# A helical minibinder against a bacterial DUF1905 protein

Target sequence, from a bacterial DUF1905 domain-containing protein: MMKTHEFTAELEIVGVNPFVTVPSAILQEIFKAAGKEKSPIPICGAVNDKPYQQNLMFFKGQWRLYVNMKMLKNSPQRIGETLKMTIAYDAEPRLIEQPQPLKEP

Starting sequence of the 93-residue binder: NEEEEEEEEEKEEMEQLKEQMKQILSQMKEIKEKTKDADMKSFAKRVIKFAEKGKKEAEKLNSVDELEEFMAIAELFKELLEDLEYLAEEEKQ

Predicted starting complex, target first:
């Protein structure tokens, strides 16, 4: 049972990918739960009460929680909106539910 | 020599990710060609241009020490494809 954190965040964009920034205090709790500070870190939660599964990614000096259109309808057109977010480290296996176009070692 | 074995495994992972990104880019182009919605086609063109830039950046990553950055670029490809697939599915409805 992983602790769920709540926060509000403004939807940002880099290139063509909308994302939110996780507050550093919550990010540190996620690192502790994951046992690492290296991406990818599997997470789950809700965006405006809609459940999601996602990977928390570190790229070009930033930790980013990407918000795709499944998570938030028309997300690239909603930059600047304040979102109600929850996040928890997701320890549950995901391999059975994901298509695997590449063989894994 | 465990360090050499680990390095070879990470190199194989990078090669698998390179192939995955190539397949994803091909799928993005197929979606762009099939859509009849002008706004979606414009978005798909922007996505593909961004992905091709990311692919070129990833091709410069040859060291296993750069695996985390390589994985970050591959994740961007997956997110972008998911958005294009989502829009393509909505177009059918």
């Amino acid at each position: 049972m992983m602790k769920t954190h709540e926060f509000t965040a403004e939807l940002e964009i880099v290139g063509v990918n909308p994302f939110v920034t996780v507050p550093s205090a919550i990010l540190q709790e996620i690192f502790k739960a994951a046992g690492k500070e290296k991406s990818p870190i599997p997470i789950c939660g809700a965006v405006n009460d809609k459940p999601y599964q996602q990977n928390l990614m570190f790229f070009k000096g930033q930790w980013r929680l990407y918000v795709n259109m499944k998570m938030l309808k028309n997300s690239p057109q909603r930059i600047g909106e304040t979102l109600k977010m929850t996040i928890a480290y997701d320890a549950e296996p995901r391999l059975i539910e994901q298509p695997q176009p590449l063989k894994e070692p | 020599n465990e360090e050499e074995e680990e390095e070879e495994e990470e190199k194989e992972e990078m090669e698998q990710l390179k192939e995955q990104m190539k397949q994803i880019l091909s799928q993005m182009k197929e979606i762009k060609e099939k859509t009849k919605d002008a706004d979606m086609k414009s978005f798909a063109k922007r996505v593909i241009k961004f992905a091709e830039k990311g692919k070129k950046e990833a091709e410069k990553l040859n060291s296993v020490d750069e695996l985390e950055e390589f994985m970050a670029i591959a994740e961007l490809f997956k997110e972008l494809l998911e958005d294009l697939e989502y829009l393509a599915e909505e177009e059918k409805q």

The site lay mainly on target strands carrying Asn17, Gln54, Met57, Phe59 and Tyr66, and on nearby loops, including Gly15–Val16 and Asn68–Lys70. The binder's third helix ran across it, supported by the second. All structures and changes in binding described here were computed, not measured. Each trial mutated the baseline, meaning the best design up to that point.

## The second helix and the central strands

Trial 1 changed binder Arg46 to Met, Val47 to Lys, Phe50 to Gln and Tyr86 to Trp. Arg46 and Val47 had grazed target Val16, Phe50 had rested on target Gly15 and Val16, and Tyr86 on target Met69 and Lys70. This yielded a binder predicted to grip far less firmly than the baseline, with no reliable pose. Polar groups beside target Val16 may have been costly, but no mutation was isolated.

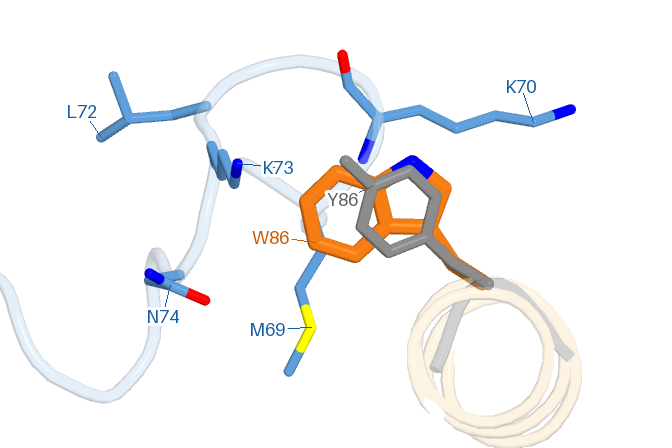
Tyr86 to Trp, overlaid on the baseline pose near target Met69 and Lys70, with the old side chain gray, the new one orange and target residues blue. In every panel, a dashed line is a polar contact in that particular model; the text counts only contacts that most of the models share.

Trial 2 combined Phe50 to Tyr, Met71 to Leu, Leu76 to Trp and Glu79 to Ala. Besides Phe50's loop contact, Met71 had touched target Pro40, and Leu76 target Asn17 and Tyr66. Glu79 had hydrogen-bonded to target Gln54 and Asn68 while lying against Tyr66. The variant was dropped, being predicted to bind far worse. It could not be placed confidently; crowding by tryptophan and lost hydrogen bonds were both plausible causes.

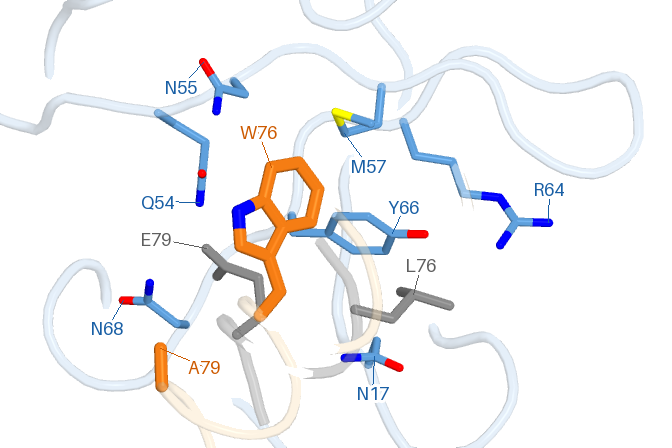
Leu76 to Trp and Glu79 to Ala, overlaid on the baseline pose near target Asn17, Gln54, Tyr66 and Asn68.

Trial 3 changed Phe43 to Met, on the second helix, where the ring had leaned on target Met69. With methionine introduced, predicted affinity fell. The new side chain only brushed that residue, suggesting that a flexible chain covered it less well than a broad, rigid ring.

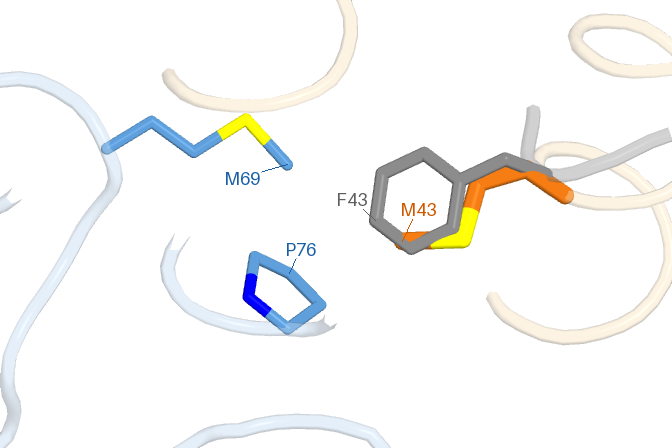
Phe43 to Met beside target Met69 and Pro76.

## The first helix and the target's tail

Trial 4 changed Gln16 to Val, at a first-helix position without lasting target contact. With valine in place, modelled binding was about the same as for the baseline, which was retained. Valine met target Pro99, while binder Glu68 stopped packing against target Lys38. A small contact with the probably mobile tail may have been worth little.

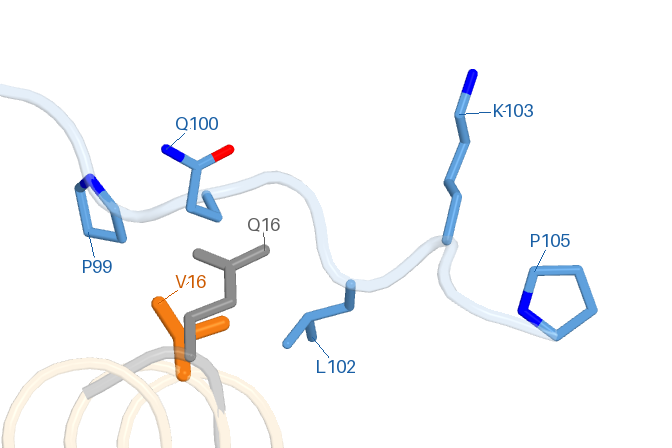
Gln16 to Val near target Pro99, Gln100 and Leu102.

## Around target Asn68, Met69 and Lys70

Trial 5 changed Tyr86 to Glu, replacing the third-helix ring that lay over target Met69 and Lys70. What this produced was far weaker predicted binding, and no dependable pose. Glutamate might in principle pair with lysine, but the ring's packing on the methionine and the lysine's hydrocarbon stem apparently mattered more.

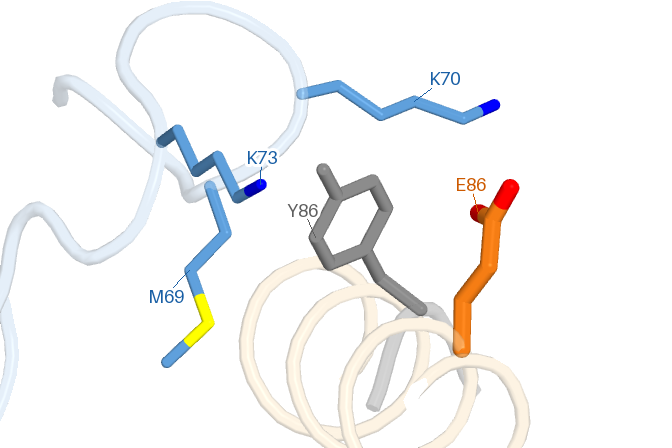
Tyr86 to Glu, overlaid on the baseline pose beside target Met69, Lys70 and Lys73.

Trial 6 changed Asp83 to Tyr. The aspartate had nestled against target Asn68 and Met69, hydrogen-bonding to the latter's backbone. The resulting binder was expected to hold the target far less firmly, and its placement was uncertain. A backbone hydrogen bond demands close, precise positioning, which a bulky ring probably could not supply.

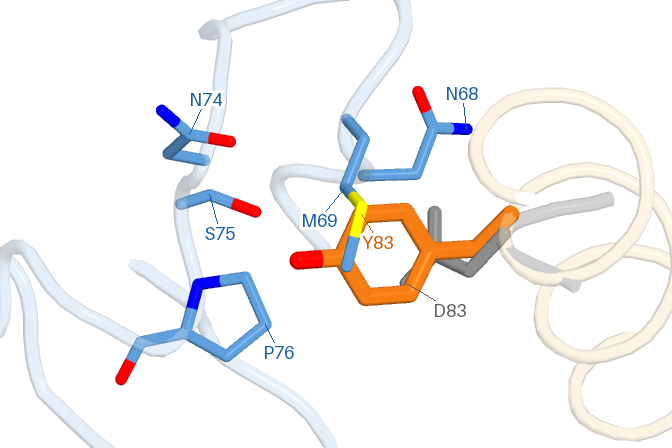
Asp83 to Tyr, overlaid on the baseline pose near target Asn68 and Met69.

Trial 7 changed Glu82 to Phe, removing a side chain that had hydrogen-bonded to target Asn68 and formed a salt bridge with target Lys70. This variant was predicted to bind worse and was set aside. The ring packed against both residues but made neither polar interaction, and binder Glu79 lost its packing on target Tyr66. Nonpolar contact seemed a poor substitute here.

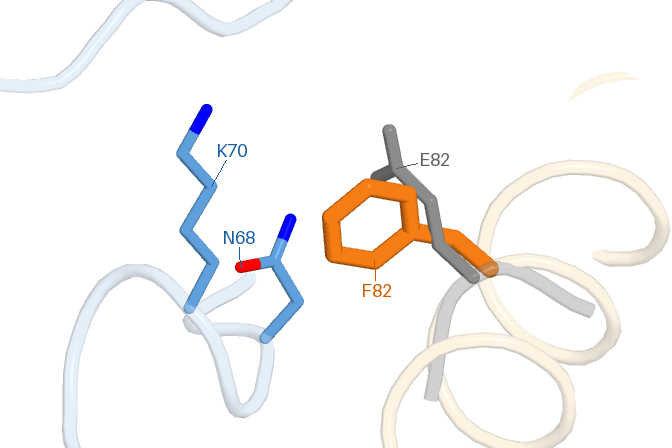
Glu82 to Phe beside target Asn68 and Lys70.

Trial 8 changed Glu79 to Asn, midway along the third helix, where glutamate had hydrogen-bonded to target Gln54 and Asn68 and rested on Tyr66. With asparagine introduced, predicted affinity rose sharply, and the variant became the baseline. Asparagine kept the same contacts, so these alone did not explain the gain. Possibly a short, neutral amide fitted better, or cost less to remove from water than a charged carboxylate.

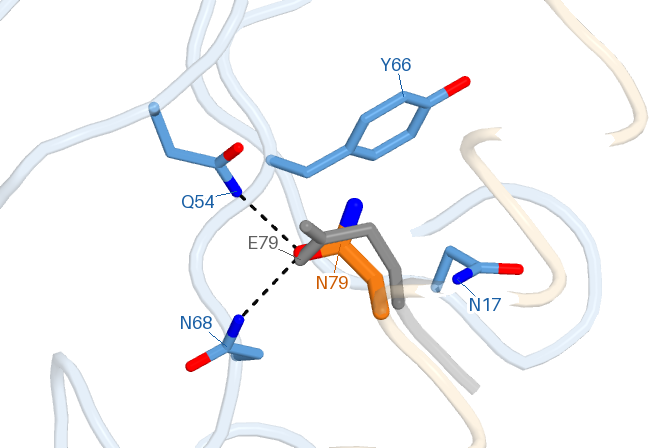
Glu79 to Asn among target Asn17, Gln54, Tyr66 and Asn68.

## Along the third helix, between target Phe59 and Lys73

Trial 9 changed Ala72 to Ile, where the alanine's methyl group had sat against target Phe59. With isoleucine in place, computed binding was far weaker than for the Asn79 baseline. No convincing pose emerged. The helix probably passed too close to the target to admit a larger, branched side chain.

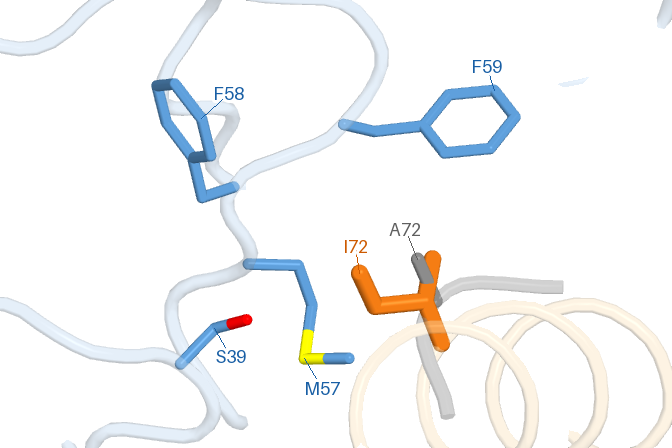
Ala72 to Ile near target Met57, Phe58 and Phe59.

Trial 10 changed Glu90 to Leu, near the helix's end, where glutamate had only skimmed target Lys73. This produced essentially unaltered predicted binding and was not carried forward. Leucine found no steady partner, and binder Asn79 no longer packed on target Tyr66. Position 90 appeared too peripheral to matter much.

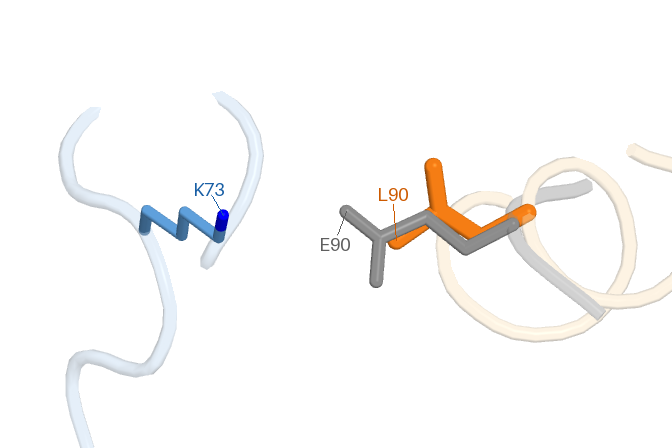
Glu90 to Leu near target Lys73.

Trial 11 changed Ala72 to Gly, removing the methyl group that touched target Phe59. The binder was predicted to grip about as firmly as the baseline, which stayed in place. Glycine made only glancing contact with target Met57 and Phe59. Taken with the isoleucine result, this suggested that smallness mattered more here than the methyl contact itself.

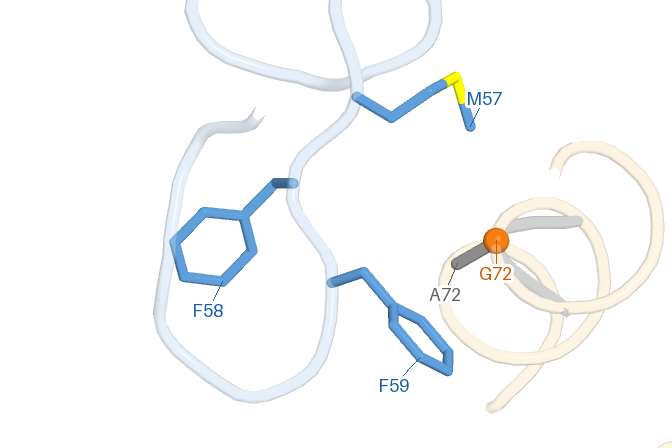
Ala72 to Gly beside target Met57, Phe58 and Phe59.

Trial 12 combined Glu68 to Ser, Glu69 to His, Asn79 to Gln and Glu85 to Phe. Glu68 had hydrogen-bonded to target Ser39, including its backbone, Glu69 had touched target Phe59, and Glu85 had grazed target Lys70. Asn79 had bridged target Gln54 and Asn68, against Tyr66. The variant was dropped for far worse predicted binding and lacked a trustworthy pose. Serine may have been too short to reach, or glutamine too long to fit, but the effects could not be separated.

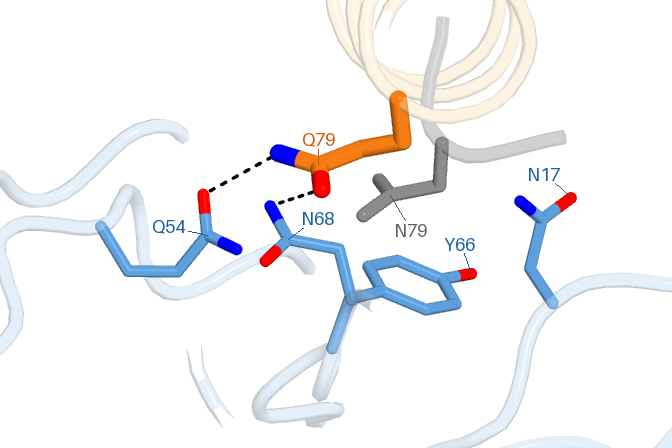
Asn79 to Gln near target Asn17, Gln54, Tyr66 and Asn68.

Trial 13 changed Phe50 to Leu, Ile73 to Ala, Asp83 to Tyr and Leu87 to Met. Phe50 had covered target Gly15 and Val16, and Ile73 had met target Phe59. Asp83 had touched target Asn68 and Met69, bonding to the Met69 backbone, and Leu87 had packed on that same methionine. With these introduced, predicted affinity fell steeply and the pose was unresolved. Tyr83 had been very damaging alone in trial 6, so it may have sufficed here, leaving the other mutations hard to judge.

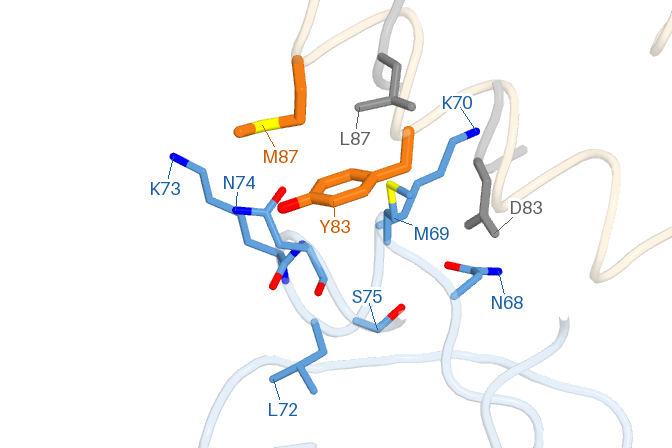
Asp83 to Tyr and Leu87 to Met, overlaid on the baseline pose near target Asn68, Met69 and Lys70.

## The first helix and the flanking loops

Trial 14 combined Glu6 to Gln, Glu10 to Lys, Gln20 to Lys and Glu82 to Asp. The three first-helix residues had no persistent target contact in the baseline, while Glu82 hydrogen-bonded to target Asn68 and lay against Lys70. With these in place, predicted binding was stronger, and all four joined Asn79 in the new baseline.

The first-helix replacements also stayed clear of the target. Asp82 kept the hydrogen bond, packed against both target residues and formed a salt bridge with Lys70. The shorter acid may have fitted better, but it was never tested alone, and the binder's less negative overall charge could also have contributed.

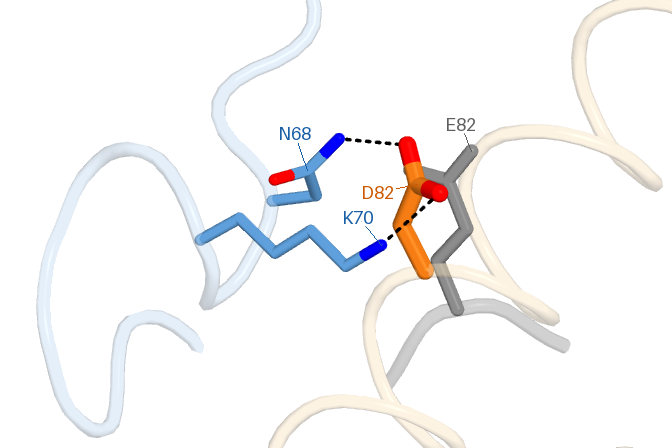
Glu82 to Asp beside target Asn68 and Lys70.

Trial 15 changed Gln16 to Arg, where glutamine still had no steady partner on the target. What arginine produced was little change in expected binding, so the baseline stood. It made no lasting contact either. As with valine, this position seemed to have little influence on the interface.

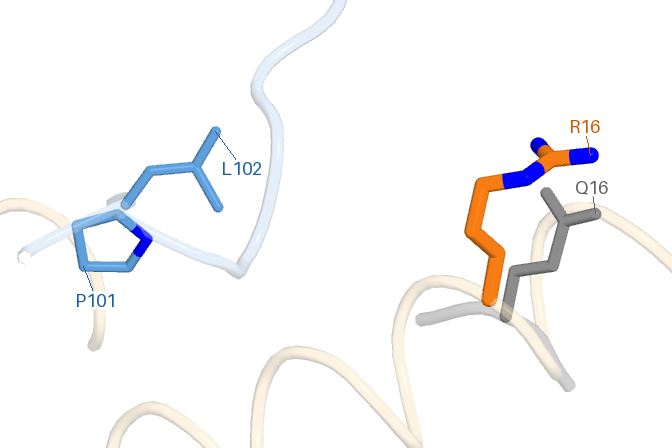
Gln16 to Arg near target Pro101 and Leu102.

Trial 16 changed Glu13 to Asp, Phe50 to Tyr, Glu57 to Lys and Glu85 to Ala. Glu13 had no regular target contact, Phe50 rested on target Gly15 and Val16, Glu57 lightly touched target Lys60, and Glu85 now formed a salt bridge with target Lys70. This yielded a binder predicted to grip far less firmly, and it was discarded.

Tyr50 retained the loop contacts, but Asp13, Lys57 and Ala85 had no stable partners. The pose shifted, with binder Met71 losing target Pro40 and binder Asp82 no longer packing on target Asn68. The lost salt bridge, repulsion from target Lys60 or the added hydroxyl could each have played a part.

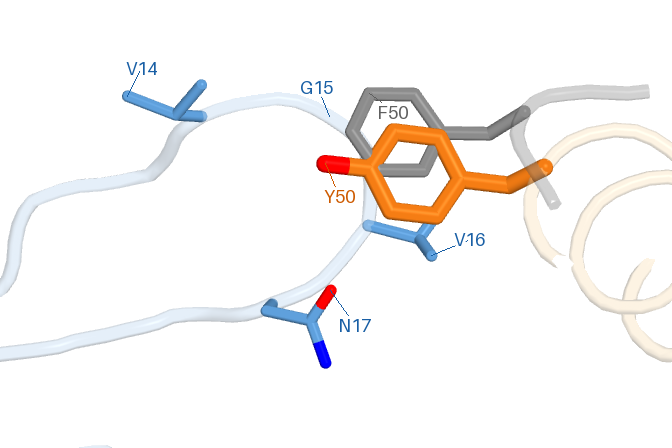
Phe50 to Tyr beside target Gly15, Val16 and Asn17.

## What this target asks of a binder

The best design came from trial 14 and carried Glu6 to Gln, Glu10 to Lys, Gln20 to Lys, Glu79 to Asn and Glu82 to Asp. It had a confidently modelled interface and was predicted to bind far better than the starting design.

Final sequence: NEEEEQEEEKKEEMEQLKEKMKQILSQMKEIKEKTKDADMKSFAKRVIKFAEKGKKEAEKLNSVDELEEFMAIAELFKNLLDDLEYLAEEEKQ

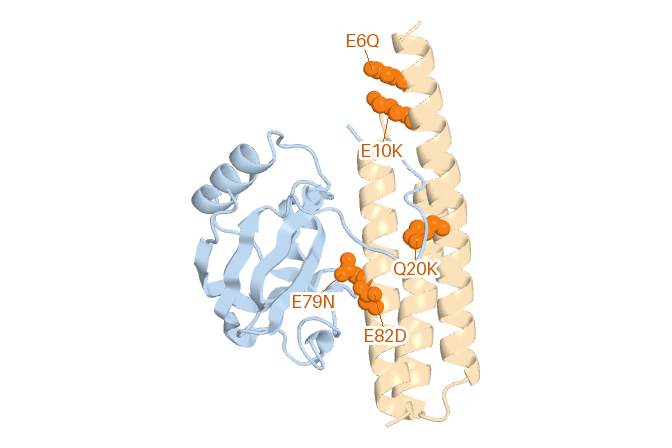
The final complex, with the target pale blue, the binder pale orange and side chains that differ from the start as orange spheres.

The predictions favored short polar side chains on the third helix around target Asn68. Binder Asn79, bonded to target Gln54 and Asn68, gave the only gain from a single mutation. Asp83 suited the target Met69 backbone, and an acid at binder position 82 suited target Asn68 and Lys70. The predictions also favored aromatic rings at binder positions 43 and 86 against target Met69, and alanine or glycine at 72 facing target Phe59.

Other contacts were retained without being tested singly. Binder Phe50 and Leu80 packed around target Val16, while Met71, Ile73, Leu76 and Leu87 supplied further nonpolar packing. Binder Glu68, Glu75 and Glu85 paired with target Ser39, Asn55 and Lys70, respectively.

The predictions argued against bulk at binder position 72, rings in place of the acids at 82 and 83, and trading the rings at 43 and 86 for methionine and glutamate, respectively. The changes tried at peripheral positions 16 and 90 offered no predicted benefit.